Biochemist: The target is a DUF771 domain-containing protein from Staphylococcus, possibly just one domain of it.

Target sequence: MTTETWWDMETLKQETKESRPWIMANMIKNEKVWKEIEPFSHKPKHNNDEYRFVGPHMQQYLIDNFKFLKEG

Starting nanobody: QVQLVESGGGLVQPGGRLRLSCAASGFSIESADMQWYRQSPGTERELVAAIYEGDGDTDYGDSVKGRFTISRDNAKTTVYLEMNSLKPEDTATYYCSADIGFDKYWGRGTQVTVSS

Here is the predicted structure of the unmutated complex.
């Protein structure tokens, strides 16, 4: 686990132990999940931009929602 | 109305190459996650390659990494899959898909057969 303020997609992959395709399908492109994480997330606008997340908020979200995300 | 039309499939010998095209209409491919999947009879559909909205980053299935390349041409609204060093196990129906917002769309597929 990391306590960094700013997470990128690689950090999110490490923290969830999931691939980017999984994260896209189950978090970014899942409407219920996205509505909850959007306030602390940044989507890239072009190829020189990156996903960014507020680390402490995302970490707490993952802790609180482990069963929903991993078990469906 | 969203449409995805795959083309470029065919019969090819082992070691050969093909380029698949996915002509897209009704949306901006730059604002969507675009993927190629494949499926053989009796198996689950598997992710072959993805190119992501916004950043344009890519991912590949382990069995095709280093041999296949996904790309997009935003002006032609077309996504490509360049397939090199083809093997019999690459034989499958290849499907283009798009994630637009929270909705997923599929093409009808194009057949690739790798055989001597």

How does the nanobody sit?

Structural biologist: All structures and outcomes here come from computer prediction, with no laboratory measurement behind them. Numbering is sequential along each chain, not by an antibody scheme.

The binder's CDR2 supplies salt bridges: Asp55 and Asp57 to target Arg20, and Glu53 to target Lys29 and Lys43. Its Tyr52 lies against target Arg20 and Met24, while Asp59 and framework Leu47 meet target Pro21. Asp33 in CDR1 and Asp99 in CDR3 touch target Lys29, and Phe102 in CDR3 covers target Lys29, Asn30, Glu31 and Trp34. Each round makes substitutions in the template, the best nanobody so far.

Biochemist: Round one is p.Asp33Gln + p.Asp59Tyr. These aspartates touch target Lys29 and Pro21, respectively. What happens?

Structural biologist: The variant is expected to be a much weaker binder. It has no reliable placement on the target, so its contacts are unknown. Losing negative charge beside a basic surface might matter, but the two effects cannot be separated.

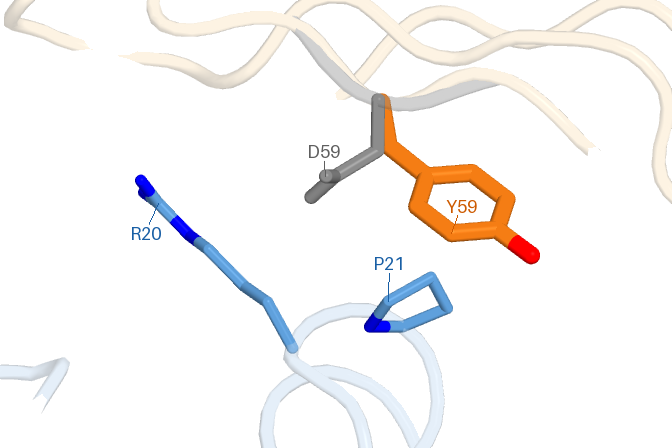
Close-up of p.Asp59Tyr on the template's pose near Arg20 and Pro21, with the old side chain gray, the new one orange and target residues blue. Only one of the repeated predictions is pictured each time, with dashes for its possible hydrogen bonds; a bond that most other predictions lack is treated as absent in the text.

Biochemist: Round two is p.Asp33Lys + p.Asp55Asn + p.Gly101Asp + p.Phe102Lys. Asp33 and Phe102 touch target Lys29, Gly101 grazes it, and Asp55 pairs with target Arg20.

Structural biologist: A much weaker binder is expected, with no dependable pose. Two new lysines could repel target Lys29, and asparagine cannot form a salt bridge, though no single substitution can be blamed.

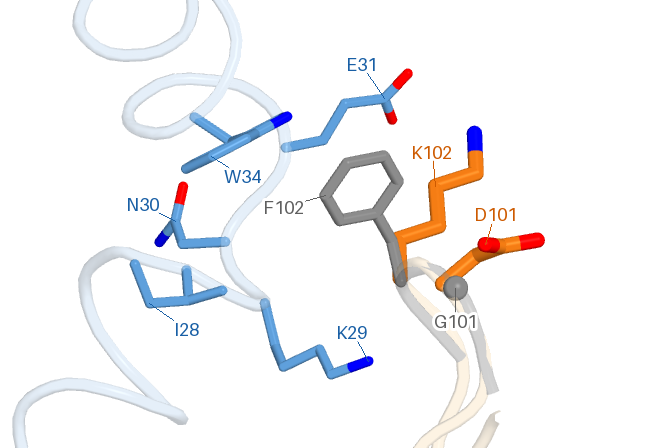
Substitutions p.Phe102Lys and p.Gly101Asp on the template's pose, near target Lys29, Glu31 and Trp34.

Biochemist: Round three pairs p.Asp33Pro + p.Phe102Tyr, at two positions that touch target Lys29.

Structural biologist: This too is expected to be a much weaker binder, and its position is uncertain. Proline constrains the backbone and tyrosine adds a hydroxyl that may need a partner; either could disturb the fit.

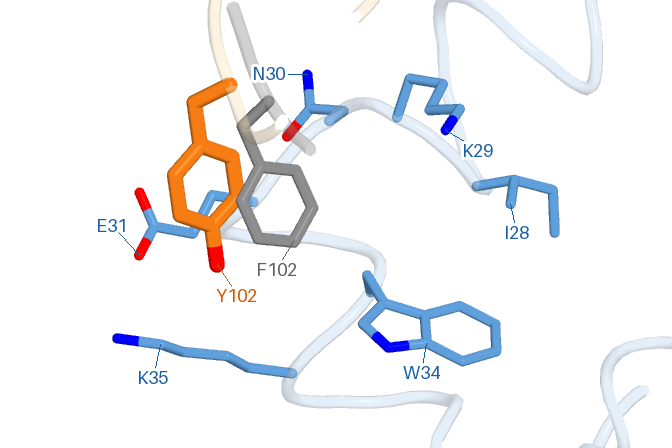
Substitution p.Phe102Tyr on the template's pose, beside target Lys29, Glu31 and Trp34.

Biochemist: Round four is p.Asp55Glu + p.Asp59Leu. Asp55 bridges to target Arg20 and touches Pro44, and Asp59 rests on target Pro21.

Structural biologist: The expectation is a much weaker binder, with no clear docking arrangement. Glutamate keeps the charge but carries it farther out, while leucine removes a charge. Which matters more is unresolved.

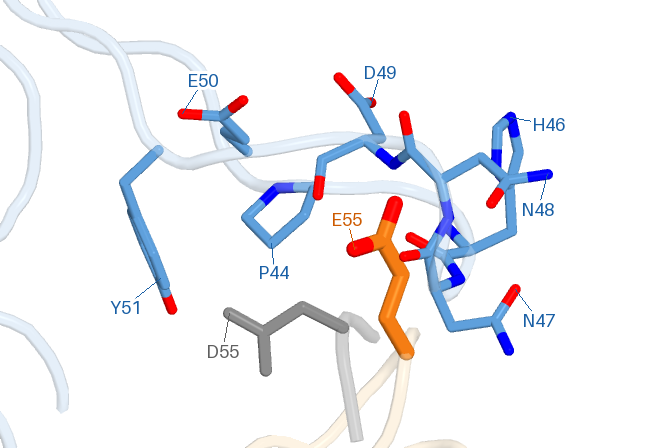
Substitution p.Asp55Glu on the template's pose, near target Pro44, His46 and Glu50.

Biochemist: Round five is p.Gly101Glu + p.Phe102Tyr, changing the glycine that brushes target Lys29 and the ring that reaches target Trp34.

Structural biologist: It is expected to be a weaker binder, and the pose is doubtful. An acid near a lysine sounds attractive, but replacing glycine restricts the loop, and the tyrosine may also carry a cost.

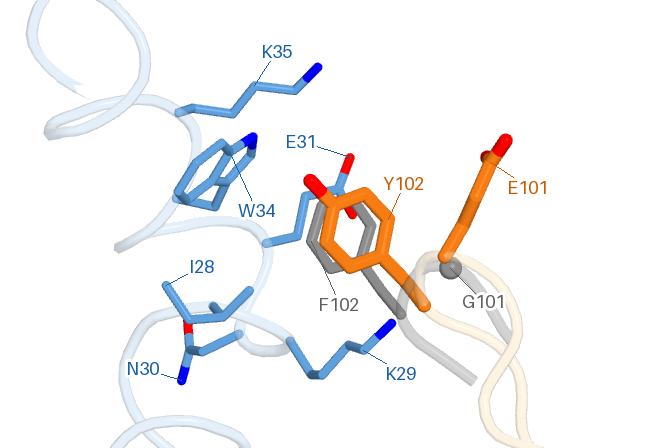
Substitutions p.Phe102Tyr and p.Gly101Glu near target Lys29, Glu31 and Trp34.

Biochemist: What about round six, p.Glu53Phe + p.Asp55Glu? Glu53 pairs with target Lys29 and Lys43, and Asp55 with target Arg20.

Structural biologist: That is expected to give a much weaker binder, without a trustworthy pose. Phenylalanine cannot replace those salt bridges, and the longer acid at 55 may add to the problem.

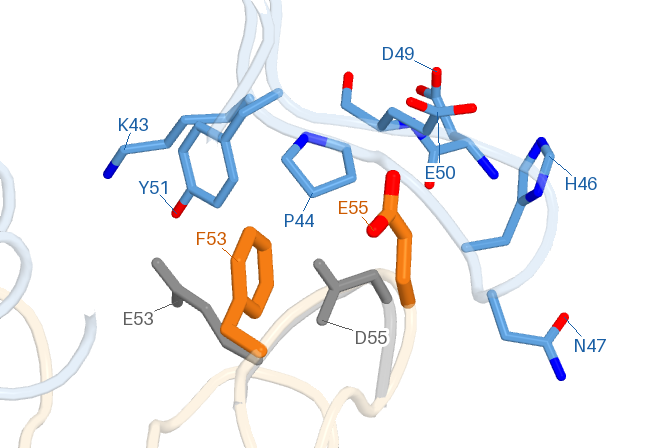
Substitutions p.Glu53Phe and p.Asp55Glu on the template's pose, near target Lys43, Glu50 and Tyr51.

Biochemist: Round seven is p.Tyr52Ala + p.Phe102Ser. The first ring lies on target Arg20 and Met24, the second on target Lys29 through Glu31 and Trp34.

Structural biologist: Expect a much weaker binder. No convincing complex emerges, plausibly because such small side chains leave both patches uncovered.

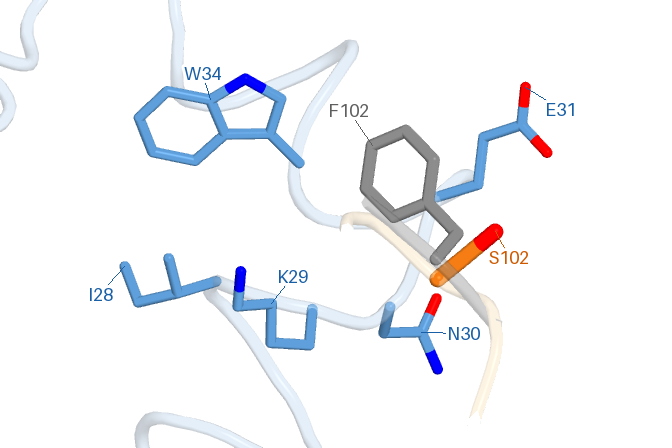
Substitution p.Phe102Ser on the template's pose, near target Lys29, Asn30 and Trp34.

Biochemist: Round eight, p.Gly101Asn + p.Phe102Leu, returns to the CDR3 pair beside target Lys29.

Structural biologist: The result is expected to be a weaker binder, with uncertain placement. Leucine is hydrophobic but lacks a flat face, and asparagine may alter the loop's shape.

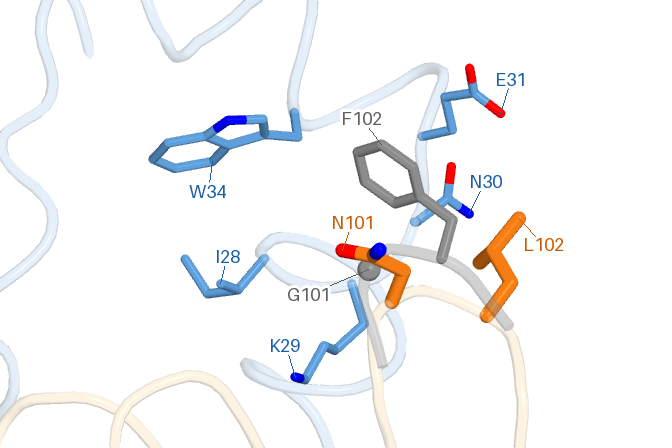
Substitutions p.Phe102Leu and p.Gly101Asn near target Lys29, Glu31 and Trp34.

Biochemist: Round nine is p.Lys104Asp alone. This CDR3 lysine has no persistent contact with the target.

Structural biologist: A weaker binder is expected, and the pose becomes unreliable. The contacts don't explain this; an indirect effect on CDR3 is possible.

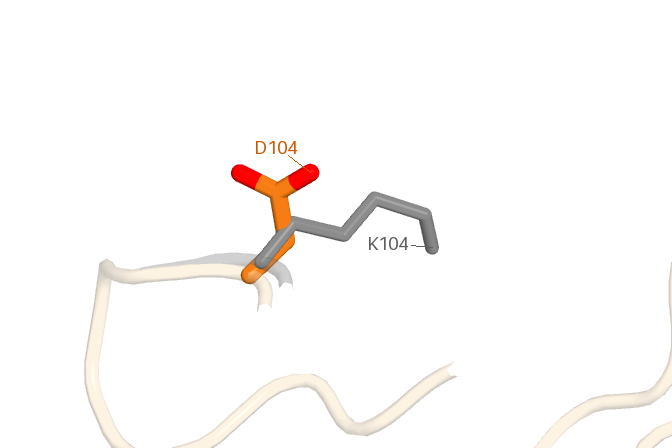
Substitution p.Lys104Asp, with no target residue close enough to draw.

Biochemist: Round ten is p.Asp33Gln + p.Gly54Tyr + p.Asp55Gly + p.Asp57Glu. Asp33 touches target Lys29, Gly54 skims target Pro44, His46 and Asn47, and the other two aspartates pair with target Arg20.

Structural biologist: This is expected to be a stronger binder, and it becomes the template. Tyr54 lies along target Pro44, Lys45 and His46, and Gln33 meets target Met24. Glu57 keeps a bridge to target Arg20, while Gly55 makes no lasting contact. Glu53 gives up target Lys43 but gains a hydrogen bond to target Tyr51. A ring covering a loop that glycine hardly reached is a plausible explanation, though all four substitutions share the result.

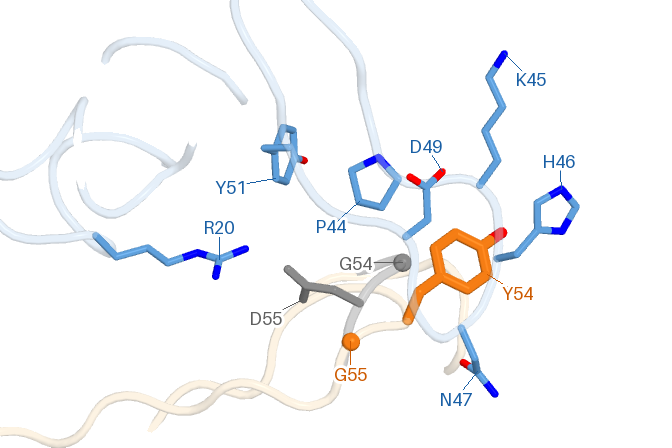
Substitutions p.Gly54Tyr and p.Asp55Gly near target Arg20, Pro44, Lys45 and His46.

Biochemist: Round eleven is p.Tyr52Asp + p.Glu53Lys + p.Asp99Trp + p.Gly101Glu. Tyr52 covers target Arg20 and Met24, Glu53 pairs with target Lys29, and the other two border that lysine.

Structural biologist: The variant is expected to be a much weaker binder and cannot be placed reliably. A lost ring, a reversed charge facing the lysine and extra bulk could each contribute.

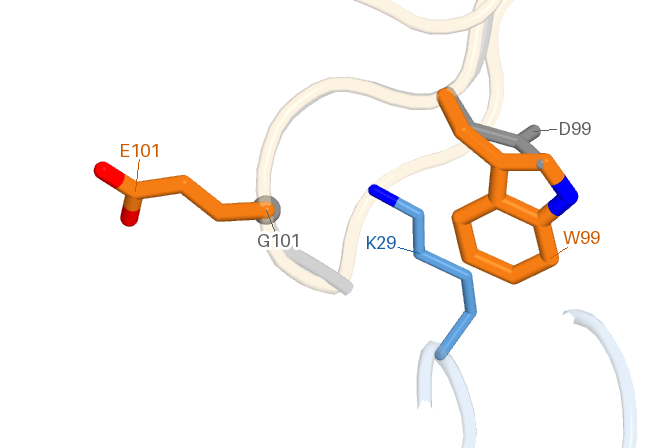
Substitutions p.Asp99Trp and p.Gly101Glu on the template's pose, beside target Lys29.

Biochemist: Round twelve is p.Tyr54Arg, replacing the ring on target Pro44, Lys45 and His46.

Structural biologist: That alone is expected to make a much weaker binder, with no settled pose. Size is apparently not enough here. Arginine lacks the aromatic ring and brings positive charge toward target Lys45.

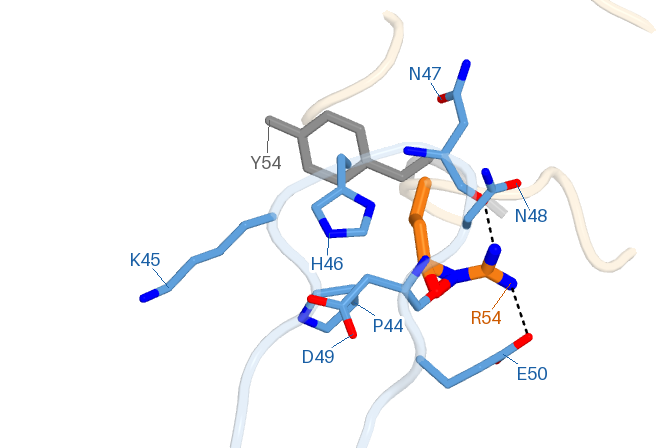
Substitution p.Tyr54Arg near target Pro44, Lys45 and His46.

Biochemist: Round thirteen is p.Gly55Asp + p.Glu57Asp. Gly55 has no regular partner, and Glu57 pairs with target Arg20.

Structural biologist: A stronger binder is expected, so both restored aspartates enter the template. Each forms a salt bridge with target Arg20, and Glu53 now also packs against target Tyr51. Two short acids probably hold the arginine better than one longer one. The template now differs from the start only by Gln33 and Tyr54, so that pair accounts for the gain so far.

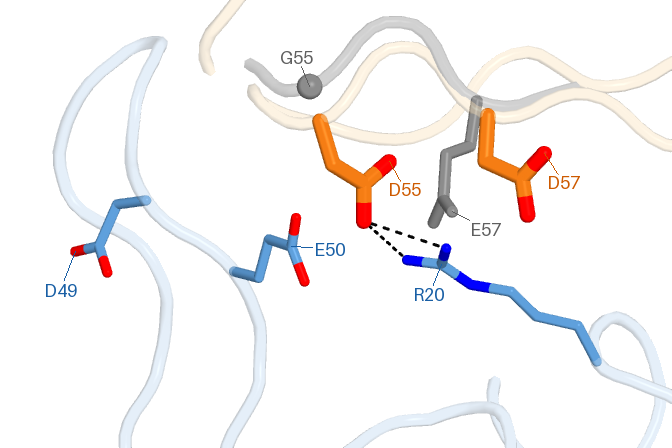
Substitutions p.Gly55Asp and p.Glu57Asp near target Arg20, Asp49 and Glu50.

Biochemist: Round fourteen is p.Gln33Asp + p.Tyr54Gly + p.Ile100Asp + p.Phe102His. Gln33 touches target Met24, Tyr54 spans target Pro44 through Asn47, Ile100 has no stable contact, and Phe102 covers the patch around target Trp34.

Structural biologist: It is expected to be a much weaker binder, with no credible pose. Reverting 33 and 54 presumably surrenders their gain, and the more polar CDR3 may cost something too.

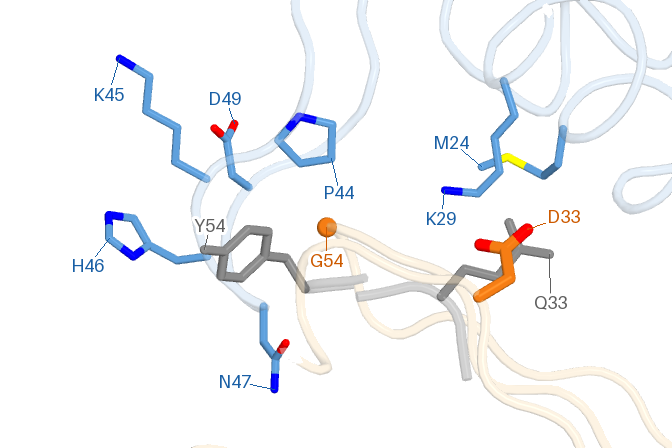
Substitutions p.Tyr54Gly and p.Gln33Asp near target Met24, Lys29, Pro44 and His46.

Biochemist: Round fifteen is p.Asp59Tyr by itself, at the position against target Pro21.

Structural biologist: The expectation is a stronger binder, and Tyr59 joins the template. It still contacts target Pro21, and Asp55 picks up packing against target Glu50. Aromatic faces often suit proline rings, which probably helps here. Context matters, though: Gln33 and Tyr59 together fare badly in round one, and the only difference now is Tyr54, which may steady the pose.

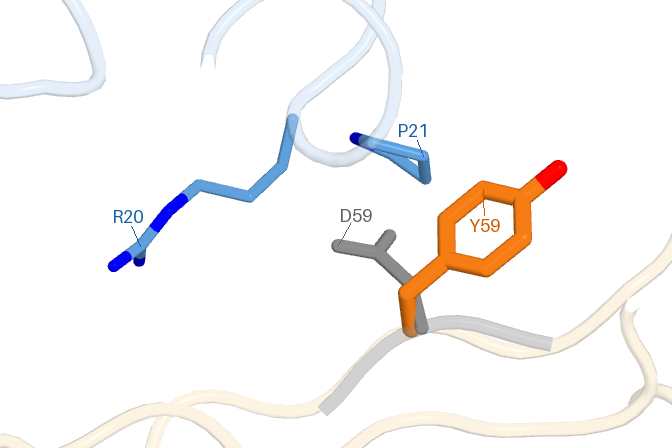
Substitution p.Asp59Tyr beside target Arg20 and Pro21.

Biochemist: Round sixteen is p.Phe102Leu alone. The phenylalanine touches target Lys29, Asn30, Glu31 and Trp34.

Structural biologist: This one is expected to be a weaker binder. Leucine keeps target Lys29 and Glu31 but loses Asn30 and Trp34, suggesting that it is too small to span the patch. Elsewhere, binder Glu30 loses its hydrogen bond to target Asn47.

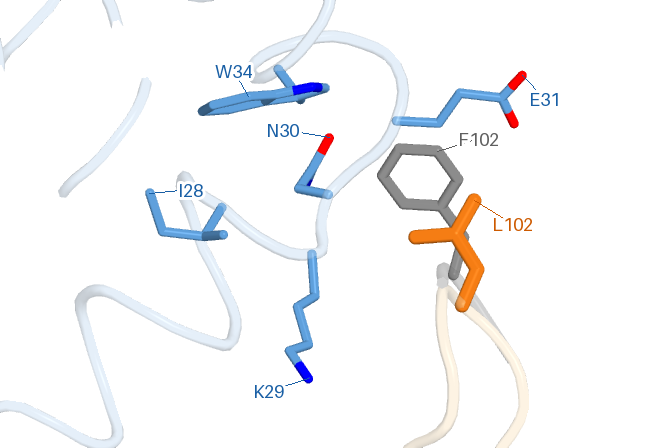
Substitution p.Phe102Leu near target Lys29, Asn30, Glu31 and Trp34.

Biochemist: Round seventeen is p.Asp55Glu. The aspartate pairs with target Arg20 and lies against target Glu50.

Structural biologist: A much weaker binder is expected, with no secure placement. The charge is unchanged, so geometry is the likely cause: an extra methylene could misalign the bridge or push the acid toward target Glu50. It may also have contributed in rounds four and six.

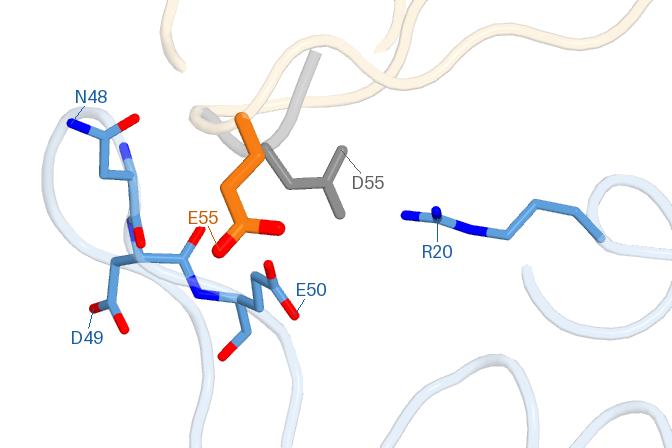
Substitution p.Asp55Glu on the template's pose, near target Arg20, Asp49 and Glu50.

Biochemist: Round eighteen is p.Tyr54Gly + p.Phe102Tyr. Tyr54 lies on target Pro44 through His46, and Phe102 on the patch from target Lys29 to Trp34.

Structural biologist: That is expected to be a much weaker binder, again without a well-defined pose. Losing the ring at 54 probably hurts, as round one suggests. Tyr102 appears only in losing variants, but never alone, so its own effect remains uncertain.

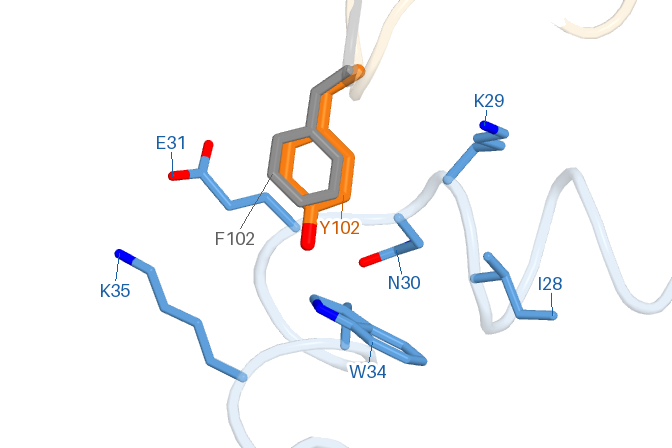
Substitution p.Phe102Tyr on the template's pose, near target Lys29, Glu31 and Trp34.

Biochemist: Which design comes out best overall?

Structural biologist: The template from round fifteen, which carries p.Asp33Gln + p.Gly54Tyr + p.Asp59Tyr. It is expected to be a much stronger binder than the starting nanobody, and its interface is predicted with confidence.

Final sequence: QVQLVESGGGLVQPGGRLRLSCAASGFSIESAQMQWYRQSPGTERELVAAIYEYDGDTYYGDSVKGRFTISRDNAKTTVYLEMNSLKPEDTATYYCSADIGFDKYWGRGTQVTVSS

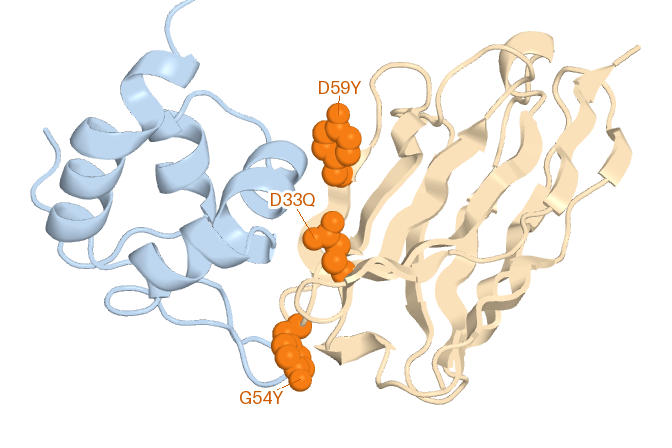
The whole final complex, with the target pale blue, the binder pale orange and side chains that differ from the start as orange spheres.

Biochemist: So what does this target want from a binder?

Structural biologist: The predictions favor aromatic packing combined with well-placed acids, mostly from CDR2. Binder Tyr54 covers target Pro44 through His46, and Tyr52 covers target Arg20 and Met24. Tyr59, helpful with Tyr54 present, joins Leu47 on target Pro21. In CDR3, Phe102 spans target Lys29 through Glu31 and Trp34.

They also favor short aspartates at binder positions 55 and 57 for target Arg20. Glu53 serves target Lys29 and Tyr51, and binder Glu30 hydrogen-bonds to target Asn47. Gln33 is carried along, but it has no steady contact in the final model and no separately demonstrated benefit.

The clearest things to avoid, each predicted to weaken binding on its own, are arginine at 54, glutamate at 55, leucine at 102 and aspartate at 104. Stripping away the aromatic rings or placing positive charge opposite target Lys29 also looks unfavorable, though that evidence comes from combined substitutions.